The target is a protein adenylyltransferase, or possibly one domain of it, from an unclassified Candidatus Micrarchaeota organism. The binder is a nanobody.

Target sequence: MKGRVGSLLKRIVSFLVANGACEVKLFGSYARGQQRKGSDVDLLVEFKGRKSLLEVVGLENRLAEKFGIKIELLSEEALSPYLRESVLKEAKVLL

Starting nanobody: QVQLAESGGGLVQPGGSLRLSCSASGGTLDILDMGWYRQAPGKQRELVASIDMIFGKGTNYADSVKGRFTISRDNVEKRVYLEMNNLKPEDTAVYYCNADVVFGEYWGQGTQVTVSS

Here is the predicted structure of the unmutated complex.
Amino acid sequence: MKGRVGSLLKRIVSFLVANGACEVKLFGSYARGQQRKGSDVDLLVEFKGRKSLLEVVGLENRLAEKFGIKIELLSEEALSPYLRESVLKEAKVLL
Amino acid sequence: QVQLAESGGGLVQPGGSLRLSCSASGGTLDILDMGWYRQAPGKQRELVASIDMIFGKGTNYADSVKGRFTISRDNVEKRVYLEMNNLKPEDTAVYYCNADVVFGEYWGQGTQVTVSS
Repeated sequence: MKGRVGSLLKRIVSFLVANGACEVKLFGSYARGQQRKGSDVDLLVEFKGRKSLLEVVGLENRLAEKFGIKIELLSEEALSPYLRESVLKEAKVLL
Repeated sequence: QVQLAESGGGLVQPGGSLRLSCSASGGTLDILDMGWYRQAPGKQRELVASIDMIFGKGTNYADSVKGRFTISRDNVEKRVYLEMNNLKPEDTAVYYCNADVVFGEYWGQGTQVTVSS
């Protein structure tokens, strides 16, 4: 039943929940169905409690090691003001 | 709390056609994929067809229905259809709509499809 990308997203979100995520949304090419081989997975993430930039970069590195693709983690507050509305319109709620 | 509602089942003669529909409502999470399973008396429930709801292009079909069944989704992206052509008696089953989210899946109540002379 499940597609390969859906299975990938389930595993990514499970990893993030184990590391304190309480909200995860997908945006970018994967949310639009326009991803290609090598495309980044772009996620908006909220964490329980605060995480430093270093901690977030550490999670991105661990995700890249575990899944073999680049996964970018952003908060809504980190989105460019010029892109925020359009990104939130396309976002898909995963968690 | 996604709720799935199926329709379109019925009685049809061999060689005939039916179109099943399933709509999803409720829930706060976006659905990753939707699809159809079927279960005939005395048999295990089996995948018939599935379609990606987020990622745009992925479909999957059981070998027994390839070329005869087509899964599609409509403008609202939370509704799917199964167009069943050249139906055979062995397609007789209860057809269940299924929807998958990150941490779970949901099932419809099922709709009976009967292919008989």

The target's site combines helical residues (including V5, L9, K10, V13 and Y30), strand residues (L26 and K92 to L95) and loop residues (including M1, K2 and G33). Numbering is sequential along each chain, not an antibody scheme. All structures and binding effects here come from computation, not experiment. Each trial mutates the running best, initially the starting nanobody, and is compared with it.

## Trial 1

Q: What does F55Y do in CDR2?

A: Predicted affinity increases, and Y55 carries forward. Phenylalanine lies against target V5, L9, L26 and Y30. Tyrosine keeps V5 and L9, and its hydroxyl bonds to the target's G6 backbone, while its own backbone bonds to target Q35. These hydrogen bonds probably outweigh the lost packing.

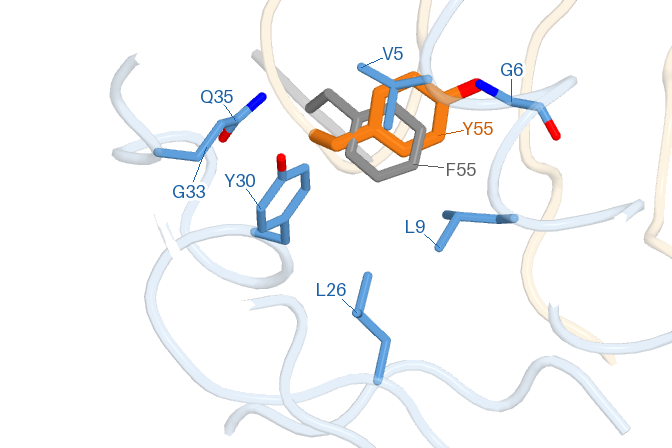
F55Y near target G6, L9 and Q35, with the old side chain gray, the new one orange and target residues blue. In every panel, a dashed line is a polar contact in that particular model; a bond that most other predictions lack is treated as absent in the text.

## Trial 2

Q: How does D30N+D33T fare in CDR1?

A: Computed binding falls sharply, so both aspartates stay. Binder D30 hydrogen-bonds to the target's V93 backbone through both side chain and backbone, while D33 only grazes target K2 and G6. The variant has no reliable pose. Losing two negative charges near target lysines may matter, but neither mutation can be singled out.

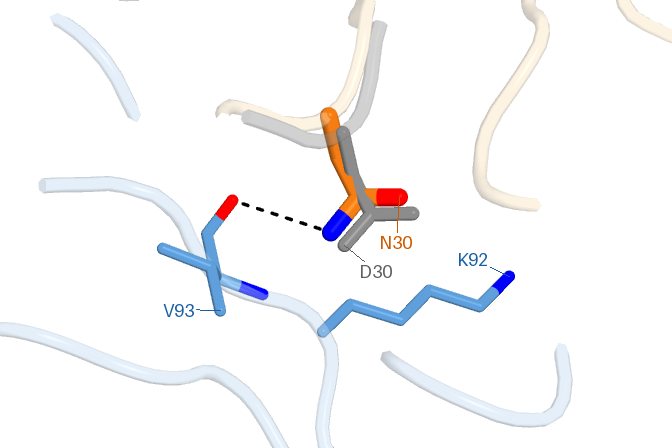
D30N with target K92 and V93.

## Trial 3

Q: What follows from V101L in CDR3?

A: It is expected to hurt, and V101 remains. Either side chain only brushes target K10, but binder Y55 loses its hold on target G6 and L9. The cost therefore seems indirect.

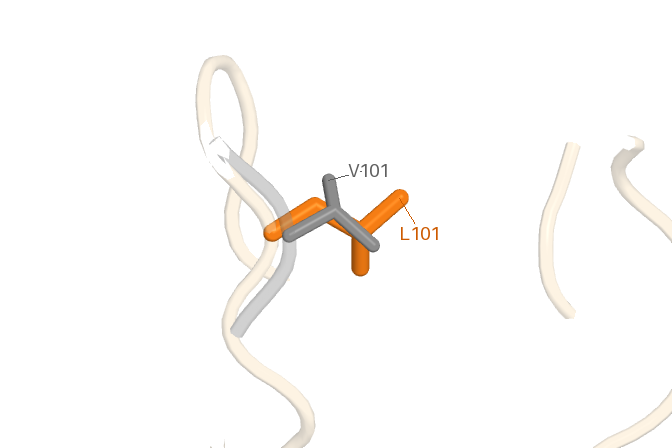
V101L, with no target residue close enough to draw.

## Trial 4

Q: What about I54R+F103Y, across CDR2 and CDR3?

A: Predicted affinity decreases greatly, and the pair is dropped. Binder I54 rests on target K92, and F103 covers target V13, S14, V17 and L95. The variant cannot be placed confidently. A positive charge beside lysine or a hydroxyl on a greasy patch could be responsible.

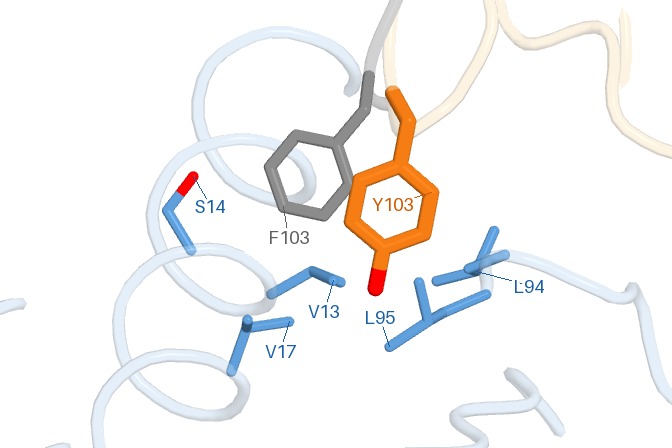
F103Y laid onto the earlier pose, near target V13, V17 and L95.

## Trial 5

Q: How does F103R compare?

A: Computed binding goes down, so F103 stays. Arginine gives up phenylalanine's packing on target V13 and S14 and scarcely reaches V17 and L95. A charged tip probably suits this mostly nonpolar surface poorly.

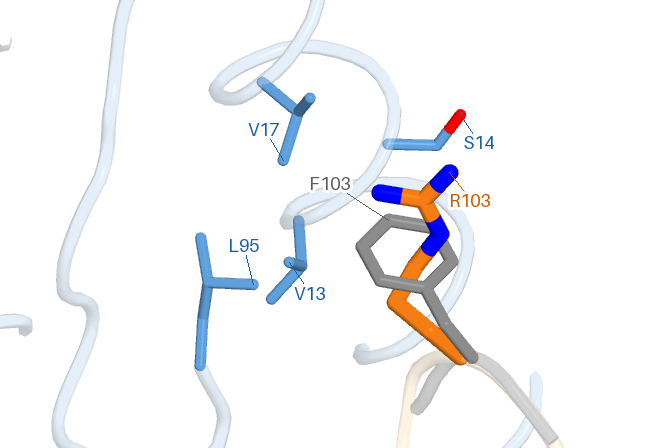
F103R with target V13, S14, V17 and L95.

## Trial 6

Q: What happens with I54F+F103M?

A: The pair is expected to help and joins the running best. F54 meets target R32 and G33 instead of K92, while flexible, nonpolar M103 keeps only target V13 and S14. Binder Y55 loses its bond to target G6. These contacts do not explain the gain, and neither mutation can be credited alone.

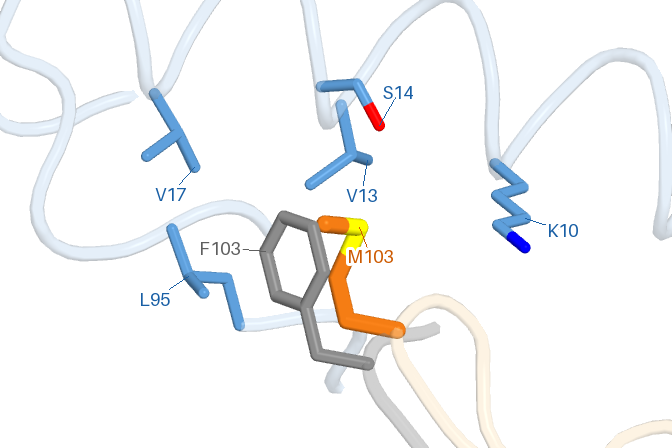
F103M with target V13, S14, V17 and L95.

## Trial 7

Q: What is the effect of L32P in CDR1?

A: Predicted affinity drops steeply, and L32 is retained. Leucine makes only glancing contact with target G6 and L94, yet proline leaves no dependable pose. Its rigid ring and missing backbone NH may distort the loop.

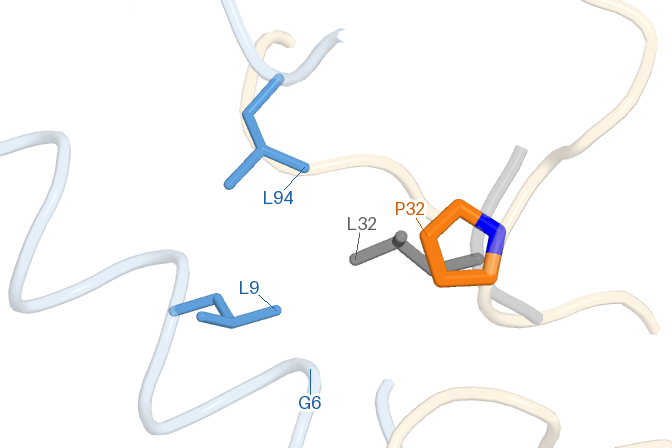
L32P laid onto the earlier pose, near target G6, L9 and L94.

## Trial 8

Q: What does K57R do in CDR2?

A: Computed binding goes up greatly, and R57 carries forward. Lysine hardly reaches target G33, whereas arginine lies against it and hydrogen-bonds to its backbone. The pose shifts, bringing binder L29, F54 and Y55 onto target V93, L9 and V5, respectively. Since the charge is unchanged, arginine's reach and broad hydrogen-bonding tip probably favor this arrangement.

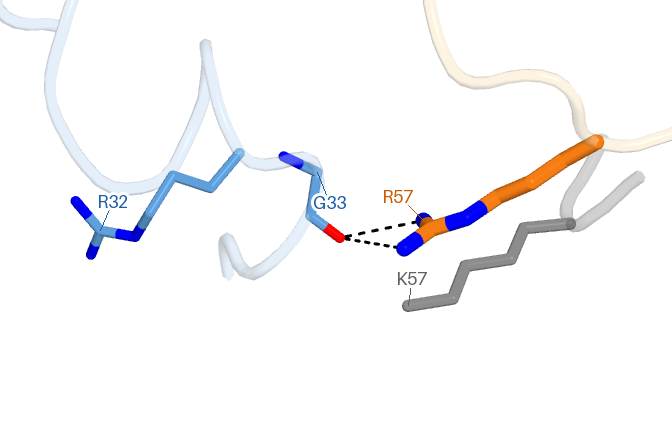
K57R with target R32 and G33.

## Trial 9

Q: What if Y55F restores the original residue?

A: This is expected to hurt badly, so Y55 stays. Tyrosine now bonds to the target's Y30 backbone and contacts target M1, V5, Y30, R32 and G33. Phenylalanine keeps only V5 and G33, suggesting that the hydroxyl anchors the ring.

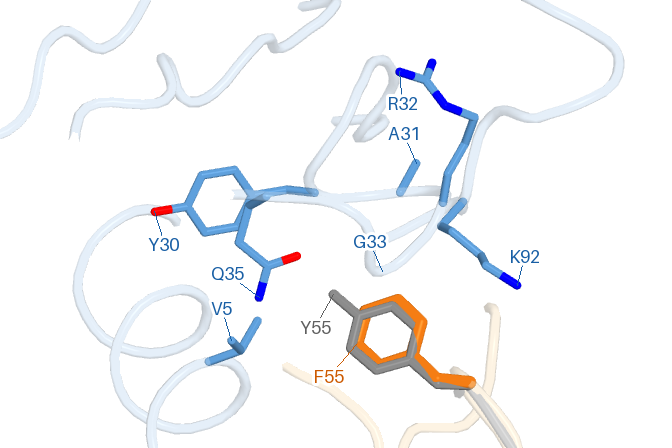
Y55F with target V5, Y30, R32 and G33.

## Trial 10

Q: How does D33F fare in CDR1?

A: Predicted affinity decreases, and D33 is kept. Aspartate hydrogen-bonds to the backbone of target M1 and K2. Phenylalanine touches both without those bonds, and binder Y55 loses its packing on target Y30. The chain's start seems to prefer a hydrogen-bond acceptor to a nonpolar ring.

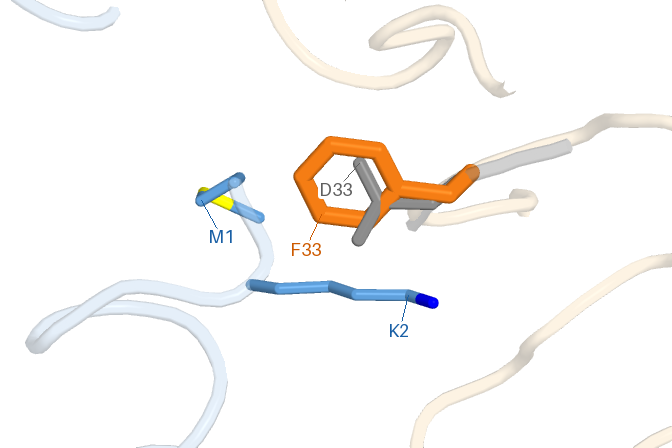
D33F with target M1 and K2.

## Trial 11

Q: And D30M, in the same loop?

A: Computed binding goes down, leaving D30 in place. Methionine preserves contact with target K92 and the backbone pairing with target V93, but loses the side-chain hydrogen bond to V93. Binder F54 also loses its backbone bond to K92. The carboxylate probably helps secure this strand edge.

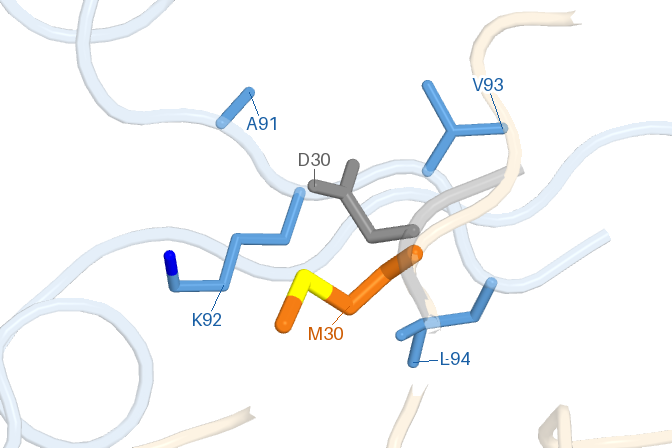
D30M with target K92 and V93.

## Trial 12

Q: What comes of G104L in CDR3?

A: It is expected to hurt, so G104 stays. Glycine lightly touches target K10, leucine finds no lasting contact, and binder V102 leaves target L9. The loop may depend on glycine's backbone freedom.

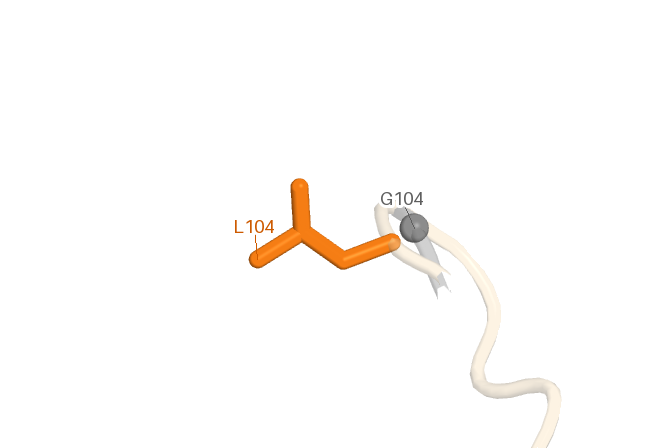
G104L, with no target residue close enough to draw.

## Trial 13

Q: What does D100E do in CDR3?

A: Predicted affinity is essentially unchanged, and D100 remains. Both acids form a salt bridge with target K10, and glutamate also lies against it. Either length apparently serves.

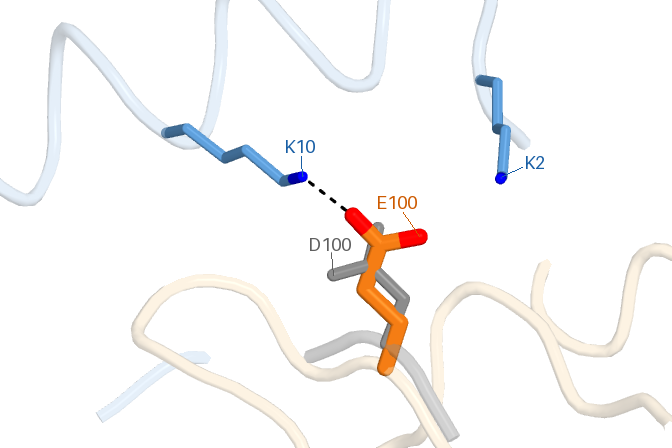
D100E with target K2 and K10.

## Trial 14

Q: How does L29W compare in CDR1?

A: Computed binding goes down, and the mutation is dropped. Leucine contacts target V93 and L95, but tryptophan keeps only L95. Binder M103 also trades target V13 and S14 for L95, suggesting that the bulky ring disturbs the fit.

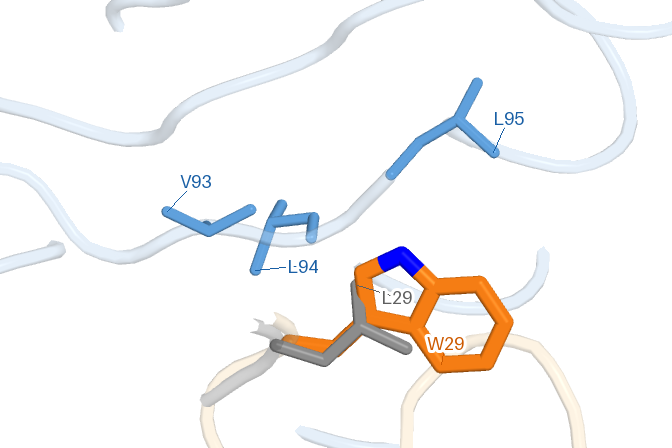
L29W with target V93, L94 and L95.

## Trial 15

Q: What happens with L32R?

A: Predicted affinity decreases sharply, so L32 stays. Leucine now rests on target M1, while arginine yields no trustworthy pose. It may be too long, or repelled by target K2 and K10.

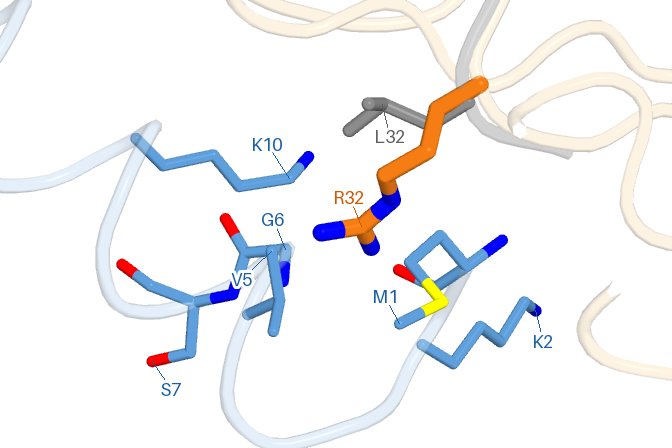
L32R laid onto the earlier pose, near target M1, K2 and K10.

## Trial 16

Q: What is the effect of F54Y in CDR2?

A: Computed binding goes down a long way, and F54 is retained. Phenylalanine sits among target L9, L26, K92 and L94, with a backbone bond to K92. Tyrosine picks up target M1 but loses L9, L94 and that bond. This largely hydrophobic pocket probably accommodates a hydroxyl poorly.

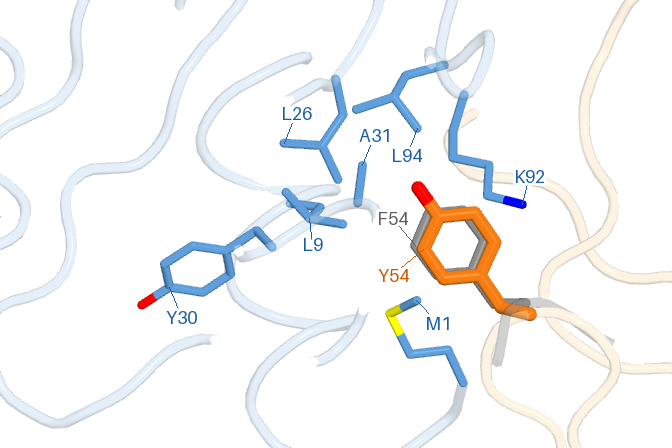
F54Y with target L9, L26, K92 and L94.

## Trial 17

Q: What if F54I+M103F restores two starting residues?

A: The pair is expected to hurt greatly and is not kept. I54 touches only target K92, and binder Y55 loses its bond to target Y30, although F103 regains target V17 and L95. The vacated pocket is a plausible cause, but the two mutations are not tested separately.

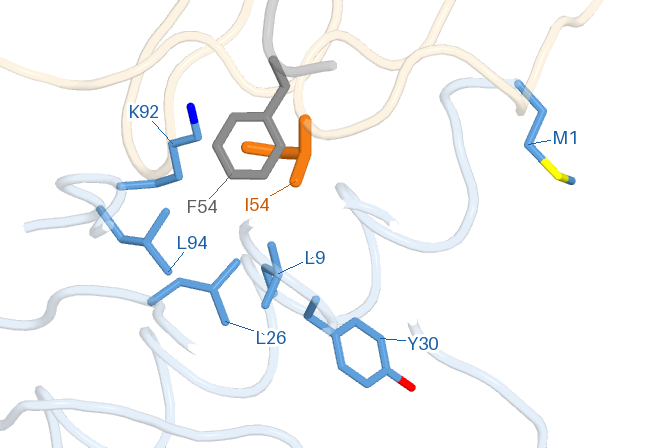
F54I with target L9, L26, K92 and L94.

## Trial 18

Q: How does L29I fare?

A: Computed binding holds about steady, and L29 stays. Isoleucine only skims target V93 and L94, where leucine sits against V93 and L95. Close packing here may contribute little.

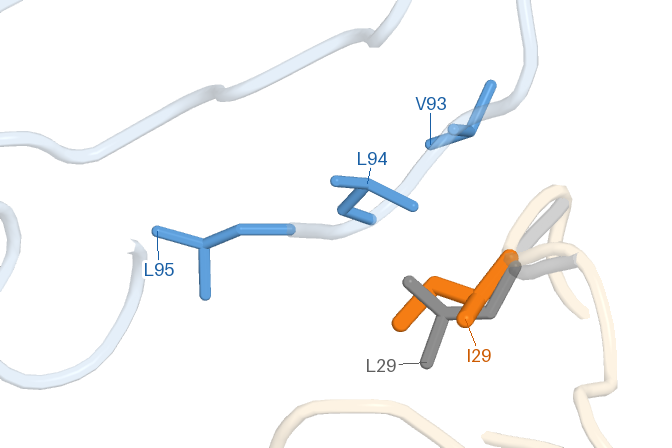
L29I with target V93, L94 and L95.

## What the target wants

The overall best comes from trial 8 and carries I54F+F55Y+K57R+F103M. It has a confidently modelled interface and far higher predicted affinity than the start.

Final nanobody: QVQLAESGGGLVQPGGSLRLSCSASGGTLDILDMGWYRQAPGKQRELVASIDMFYGRGTNYADSVKGRFTISRDNVEKRVYLEMNNLKPEDTAVYYCNADVVMGEYWGQGTQVTVSS

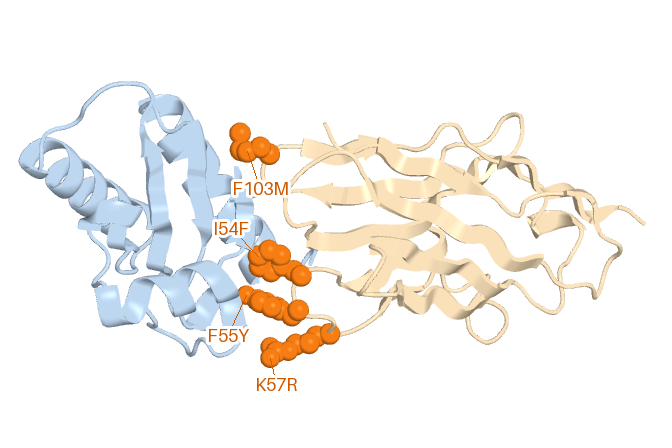
The final complex, with the target pale blue, the binder pale orange and side chains that differ from the start as orange spheres.

In CDR2, the predictions favor phenylalanine at 54 for the target's L9, L26 and L94 pocket, tyrosine at 55 to bond to the target's Y30 backbone, and arginine at 57 to reach the backbone of target G33.

In CDR1, they favor aspartates at 30 and 33 for the target backbone at V93 and at M1 and K2, leucine at 32, and leucine or isoleucine at 29. In CDR3, they favor either acid at 100 opposite target K10, with nonpolar V102 and M103 against the target helix around V13.

The predictions argue against a hydroxyl at binder position 54 or its removal at 55, nonpolar replacements at 30 and 33, proline at 32, arginine at 32 or 103, and extra bulk at 29, 101 or 104.